The starting design was a 90-residue minibinder that laid two helices against a largely helical face of its target, a TIGR02301 family protein from Alphaproteobacteria. All structures and binding effects were computed from models of the complex, and none was measured.

Target sequence: MRVHTAAMAVGCLLMAAPAAHAQDAKPYDEQLMRLSEILGAVHYLRELCLANDGQRWRDHMRTLIDAETASAQRKARITRSFNQGYRSYSRTYTTCTPSAQTAIERFMIEAVELTDALVEKAP

Starting design: QEEAEEIIEELLEELEKILQEMLKQMMEKLKKRRKNKKKGGGKDDEEEHKEVKKLILIVIKYLLKVELPLERQKRKKKKKKKKKKKKKKQ

The predicted pose of the binder on its target:
Amino acid sequence: MRVHTAAMAVGCLLMAAPAAHAQDAKPYDEQLMRLSEILGAVHYLRELCLANDGQRWRDHMRTLIDAETASAQRKARITRSFNQGYRSYSRTYTTCTPSAQTAIERFMIEAVELTDALVEKAP
Amino acid sequence: QEEAEEIIEELLEELEKILQEMLKQMMEKLKKRRKNKKKGGGKDDEEEHKEVKKLILIVIKYLLKVELPLERQKRKKKKKKKKKKKKKKQ
């Protein structure tokens, strides 16, 4: 009897803590942050491979961020994901290898899938 | 064939610029309506923001789906340019 009572009380406390963390989350945040990160990586890798895109990927991401939210804090979070993608791949790829070109293609394919998921889930 | 592909690529880039500018103007309109809505807005503005966000996502998808084949074409063109340079030097 003592063991069953203690287990139930502990379980309730653990469940309450995660709920407070999730209050500001959108159900599509994982996909949105991943898309932002991928566009950042594409921005870097295409620049590395001399595609001459200028700021097109960053500009499109900025337009999406402005449509997503008016909150400066949430805009900064999404922008950080973009910049993290850019910086993460700048440490890995310093020259335009066939591996870098393959990464661009794979990221673009994943980004298409994410945009489809976000169109379906965007409120 | 290659010349037609280059012309198509240029047209797609110009279309991208026009679409991006149009979406930016739509977002500016919605920002002004959101500012006025603080005084007594309705659900119709929220639905309009959702529709504009979907359009922005669709434009991003279109650009990604177009860029893969164009990137391959640019690599092929760069290889041909190298071959022409090598020919001229000989």

The binder's first helix ran past target Arg56, His60 and Ala67. Its second helix supplied most of the interface, setting leucines and isoleucines against target Trp57, Leu64, Met108 and Val112, with salt bridges around them. Each round was compared with the reference, the best design up to that point.

Round 1 made M27V/L57E/I58T/E67R. Binder Met27 had touched target Ala67, Leu57 had rested on target Leu64, Leu118 and Val119, Ile58 had grazed target Val119, and Glu67 had paired with target Arg46 and Arg56. Predicted binding was much weaker, and no reliable pose emerged. A carboxylate in a hydrophobic patch and an arginine facing two arginines were both plausible causes.

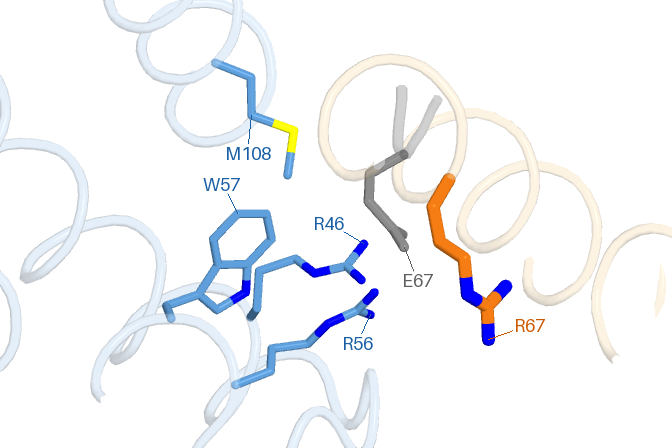
E67R, laid onto the earlier pose near target Arg46, Arg56, Trp57 and Met108, with the old side chain gray, the new one orange and target residues blue. Throughout, dashed lines are the polar contacts of just the one model drawn; a bond that most other predictions lack is treated as absent in the text.

Round 2 tried R34E/K53F. Binder Arg34 had leaned on target Ala70, while Lys53 had formed a hydrogen bond to target Tyr28 and a salt bridge to target Glu68. The predicted effect was neutral, so the reference stood. Phe53 spread over target Tyr28, Leu64, Ala67, Glu68 and Ala122, whereas Glu34 found no lasting partner. A gain at one site may have offset a loss at the other.

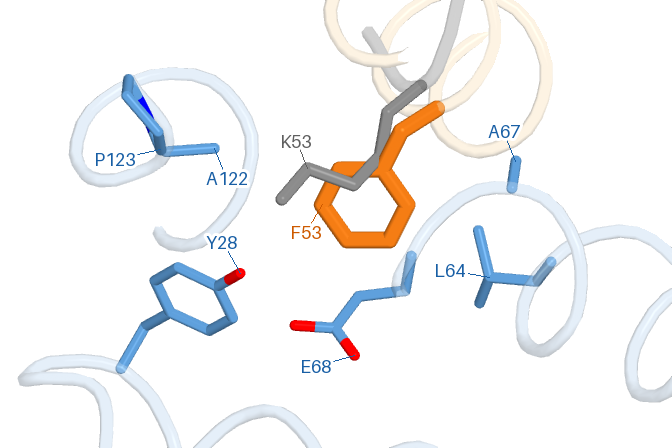
K53F among target Tyr28, Leu64, Ala67, Glu68 and Ala122.

Round 3 combined L23Q/K61R/L68K/E71Q. Binder Leu23 had brushed target Thr63, Leu68 had covered target Glu105, Met108 and Ile109, and Lys61 and Glu71 had paired with target Asp116 and Arg46, respectively. The variant was predicted to bind more weakly and could not be placed with confidence. Putting lysine against nonpolar side chains may have contributed.

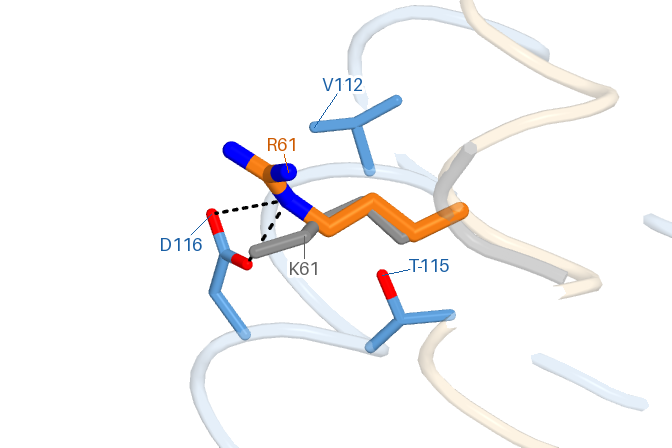
K61R beside target Val112, Thr115 and Asp116.

Round 4 introduced L68I/R72E. Binder Leu68 had sat on target Glu105, Met108 and Ile109, and Arg72 had only just reached that glutamate. The pair was predicted to boost binding and became part of the reference. Ile68 met target Arg46, Trp57 and Met108, and Glu72 skimmed the same arginine. The first helix gained contacts with target Thr63 and Asp66 while losing those with Arg56 and His60. The β-branched isoleucine may have seated the binder differently, though neither substitution was tested alone.

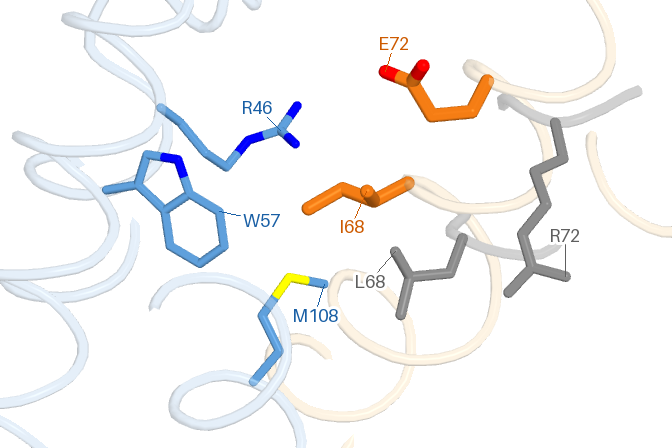
L68I/R72E near target Arg46, Trp57 and Met108, with the old binder laid onto the new pose.

Round 5 tested K53D/L63E/K65M/I68Y. Binder Lys53 had paired with target Glu68, Leu63 and Ile68 had both touched target Trp57, and Lys65 had lain on target Val112. The predicted effect was strongly negative, with no dependable pose. Asp53 could have repelled target Glu68, and a charge or a bulky ring may have fitted poorly beside the tryptophan.

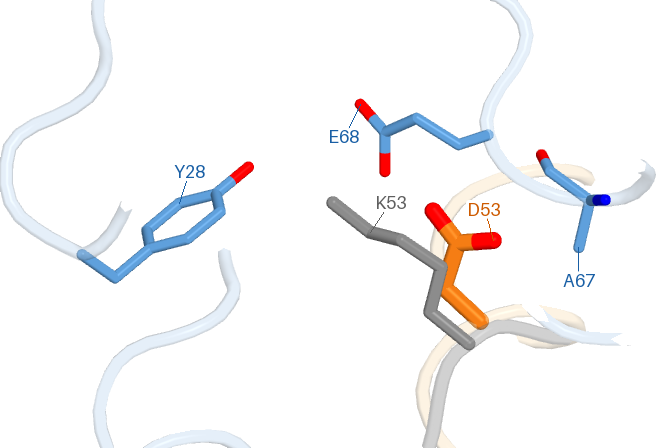
K53D next to target Tyr28, Ala67 and Glu68.

Round 6 made K53F/E72R. Binder Lys53 had engaged target Tyr28, Ala67 and Glu68, and Glu72 had made slight contact with target Arg46. Predicted binding was stronger, and this variant became the reference. In a shifted pose, Phe53 again covered target Tyr28, Leu64, Ala67, Glu68 and Ala122, while the restored Arg72 formed a salt bridge with target Glu105. Broad aromatic packing and the charge pair could both have helped. Unlike in round 2, binder Arg34 was retained.

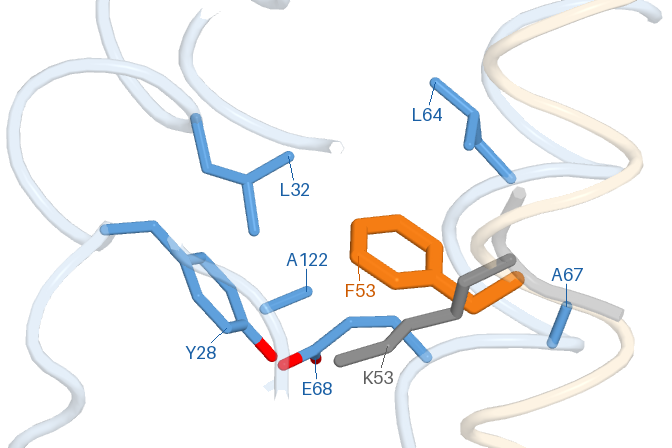
K53F surrounded by target Tyr28, Leu32, Leu64, Ala67, Glu68 and Ala122.

Round 7 tried H49M/E67K. Binder His49 had grazed target Asp66 and Ala67, and Glu67 had bridged target Arg46 and Arg56. The substitutions were predicted to diminish binding. The pose moved, Met49 stayed marginal, and Lys67 sat close to the positive charge of target Arg56. Trading two salt bridges for repulsion was the likely cost.

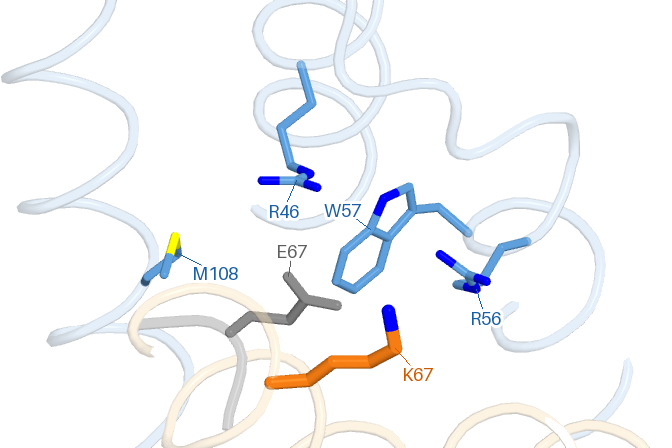
E67K with target Arg46, Arg56, Trp57 and Met108.

Round 8 paired F53L/E67Y. Binder Phe53 had filled the patch around target Tyr28 and Ala122, and Glu67 had held target Arg46 and Arg56. The predicted effect was negative. Leu53 reached only target Leu64 and Glu68. Tyr67 lay against target Arg46, Trp57 and Met108 and hydrogen-bonded to Arg56, but offered no countercharge. Either the reduced packing or the lost charge pairing could have been responsible.

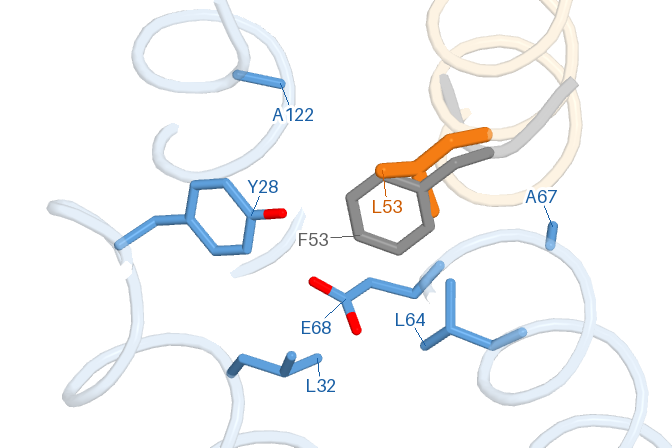
F53L amid target Tyr28, Leu64, Glu68 and Ala122.

Round 9 introduced F53I/I60H. Binder Phe53 and Ile60 had shared target Leu64, with the ring extending to target Tyr28 and Ala122. This design was predicted to bind far more weakly. Ile53 kept only target Ala67. The new histidine touched target His60, Thr63 and Leu64 and made a backbone hydrogen bond, which perhaps could not repay losing the phenyl ring and burying a polar group.

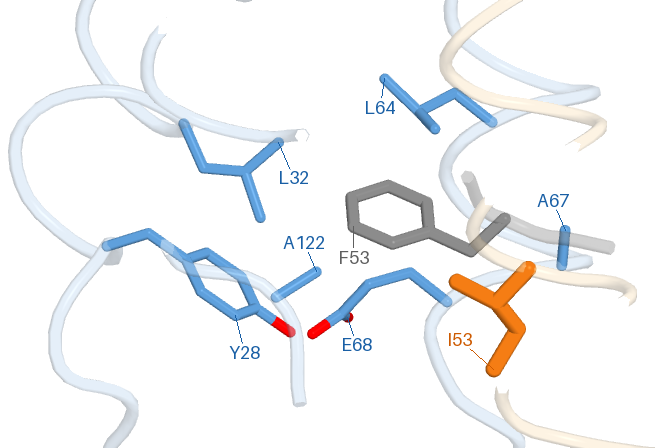
F53I near target Tyr28, Leu64, Ala67 and Ala122.

Round 10 combined M27W/E46K/K65Q/R72Y. Binder Met27, Lys65 and Arg72 had contacted target Thr63, Val112 and Glu105, respectively, and Glu46 had no regular partner. Predicted binding was much weaker. Trp27 and Gln65 kept the same neighbors, but the pose shifted and Tyr72 merely brushed target Arg46. The lost salt bridge seemed an incomplete explanation, since the round 4 design had also lacked it.

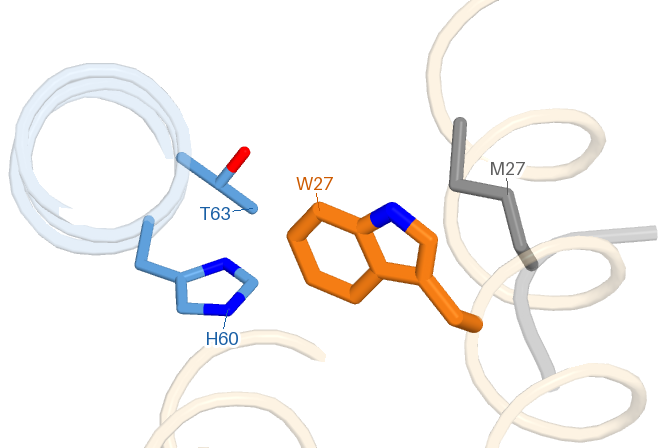
M27W beside target His60 and Thr63, with the old binder laid onto the new pose.

Round 11 tested I60M/E71T. Binder Ile60 had touched target Leu64, and Glu71 had paired with target Arg46 while resting on target Ile104. Predicted binding was essentially unchanged, and the reference was kept. Met60 extended to target Leu39 and His60 as well, while Thr71 gave up the salt bridge. The added nonpolar contact may have balanced that loss.

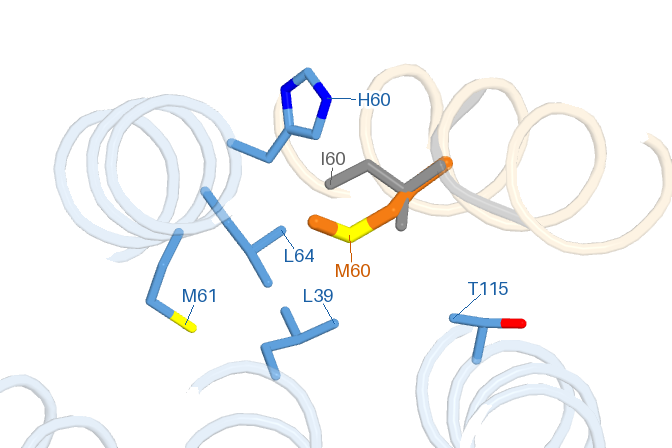
I60M among target Leu39, His60, Met61, Leu64 and Thr115.

Round 12 made K31E/H49S/I56V/K78E. Binder Ile56 had sat on target Thr63 and Leu64. Lys31 had no stable contact, His49 had skimmed target Asp66 and Ala67, and Lys78 had skimmed target Cys96 and Gln101. The predicted effect was negligible, and nothing was carried forward. Val56 kept both neighbors and Ser49 stayed peripheral. A hydrogen bond from Glu78 to target Gln101 may have been offset by Glu31 approaching target Asp66.

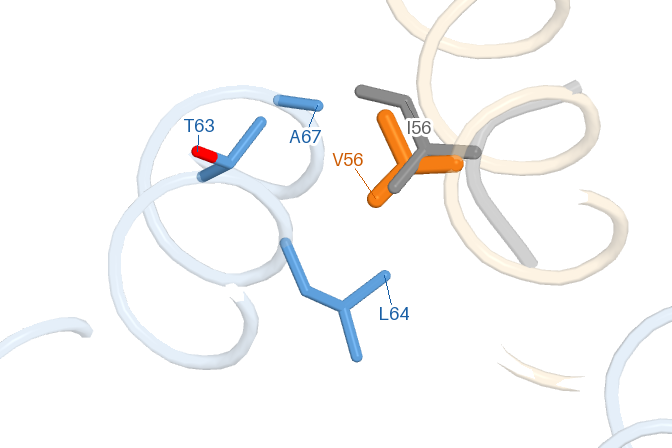
I56V against target Thr63, Leu64 and Ala67.

Round 13 tried F53V/L57M. Binder Phe53 had spanned the patch by target Tyr28, and Leu57 had nestled against target Leu64, Leu118 and Val119. The pair was predicted to diminish binding. Val53 retained just target Ala67 and Glu68, and Met57 lost target Val119. Both remained hydrophobic, which suggested that size and shape also mattered here.

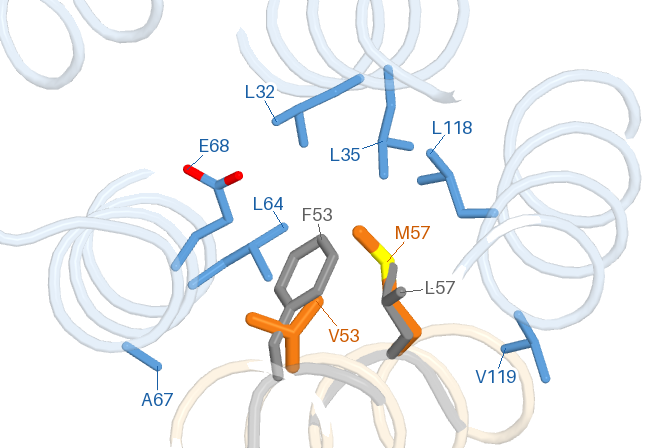
F53V/L57M with target Leu64, Ala67, Glu68, Leu118 and Val119.

Round 14 introduced L57E/E71Q. Binder Leu57 had covered target Leu64, Leu118 and Val119, and Glu71 had bridged to target Arg46. The predicted effect was strongly negative, and the complex had no trustworthy pose. Because round 11 had tolerated losing that bridge, the likelier cause was a charge at position 57, also present in round 1.

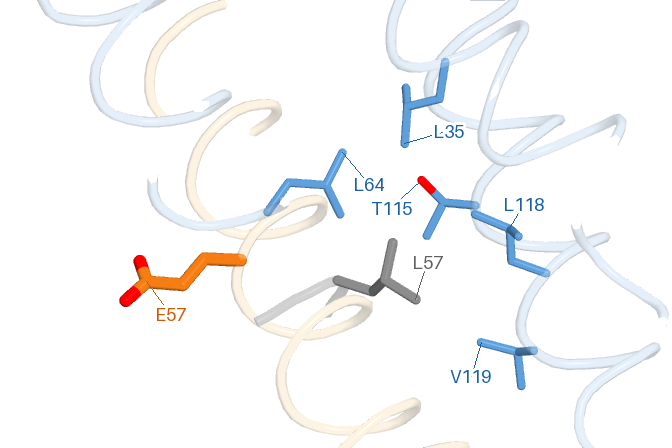
L57E facing target Leu35, Leu64, Thr115, Leu118 and Val119.

Round 15 combined K24D/M27F/L30I/I56V. Binder Lys24 had no consistent partner, Met27 had touched target Thr63, Leu30 had met target Asp66 and Ala67, and Ile56 had met target Thr63 and Leu64. The variant was predicted to bind more tightly and became the reference. Phe27 added target Arg62 and Val56 added target Ala67, while Ile30 kept the same neighbors and Asp24 remained unengaged. Closer packing along this target helix was a plausible reason, although I56V had brought no net gain in the company it had in round 12.

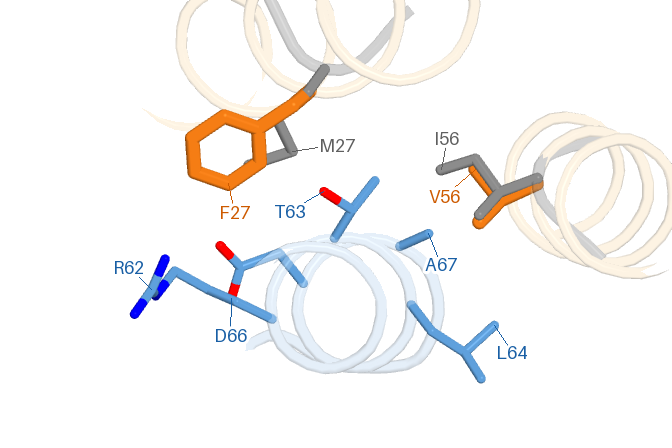
M27F/I56V along target Arg62, Thr63, Leu64, Asp66 and Ala67.

Round 16 tested L63Q/K65Q. Binder Leu63 had leaned on target His60, and Lys65 on target Val112. Predicted binding was far weaker. Gln63 moved to target Arg56 and Trp57, Gln65 kept its neighbor, and the first helix lost contacts with target Arg62 and Asp66. A polar amide replacing leucine may have disturbed the packing, but every variant lacking Lys65 had also fared very poorly, so neither substitution could be singled out.

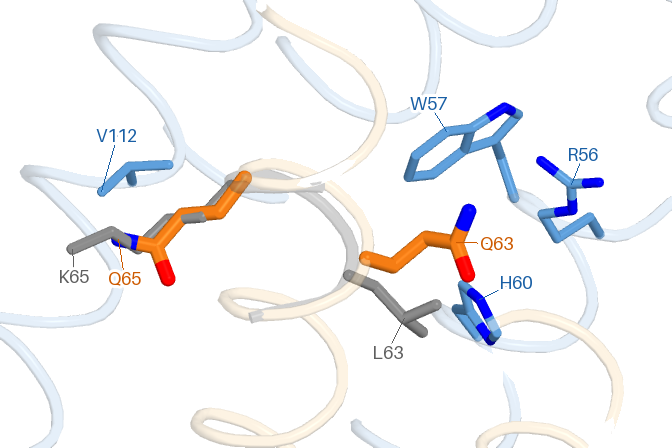
L63Q/K65Q near target Arg56, Trp57, His60 and Val112.

The best design overall came from round 15. It carried K24D/M27F/L30I/K53F/I56V/L68I and was predicted to bind much more tightly than the start, with a confidently modelled interface.

Final design: QEEAEEIIEELLEELEKILQEMLDQMFEKIKKRRKNKKKGGGKDDEEEHKEVFKLVLIVIKYLLKVEIPLERQKRKKKKKKKKKKKKKKQ

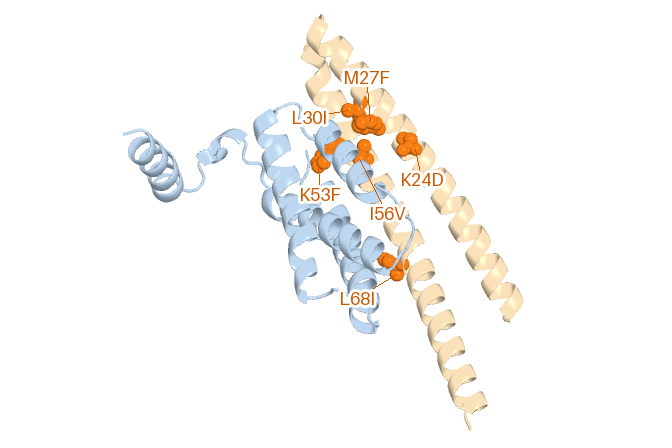
The final complex, with the target pale blue, the binder pale orange and side chains that differ from the start as orange spheres.

Against this target, the predictions favored a hydrophobic stripe on the binder's second helix: phenylalanine at 53 reaching target Tyr28 and Ala122, leucine at 57 on target Leu64, Leu118 and Val119, and nonpolar side chains at 56, 60, 63 and 68. Binder Leu64 lay on target Trp57 and Met108 but was never varied. On the first helix, the best combination set Phe27 and Ile30 along target Arg62 to Ala67, with binder Arg34 hydrogen-bonding to the target backbone.

Around that stripe, they favored complementary charges, with glutamate at 67 facing target Arg46, lysine at 61 facing target Asp116 and arginine at 72 facing target Glu105. Binder Glu71 appeared more negotiable, while Lys65 seemed safest left alone. The changes to avoid, all judged in combination with others, were aliphatic or acidic residues at 53, a charge at 57, polar residues at 60 or 63, and a positive charge at 67.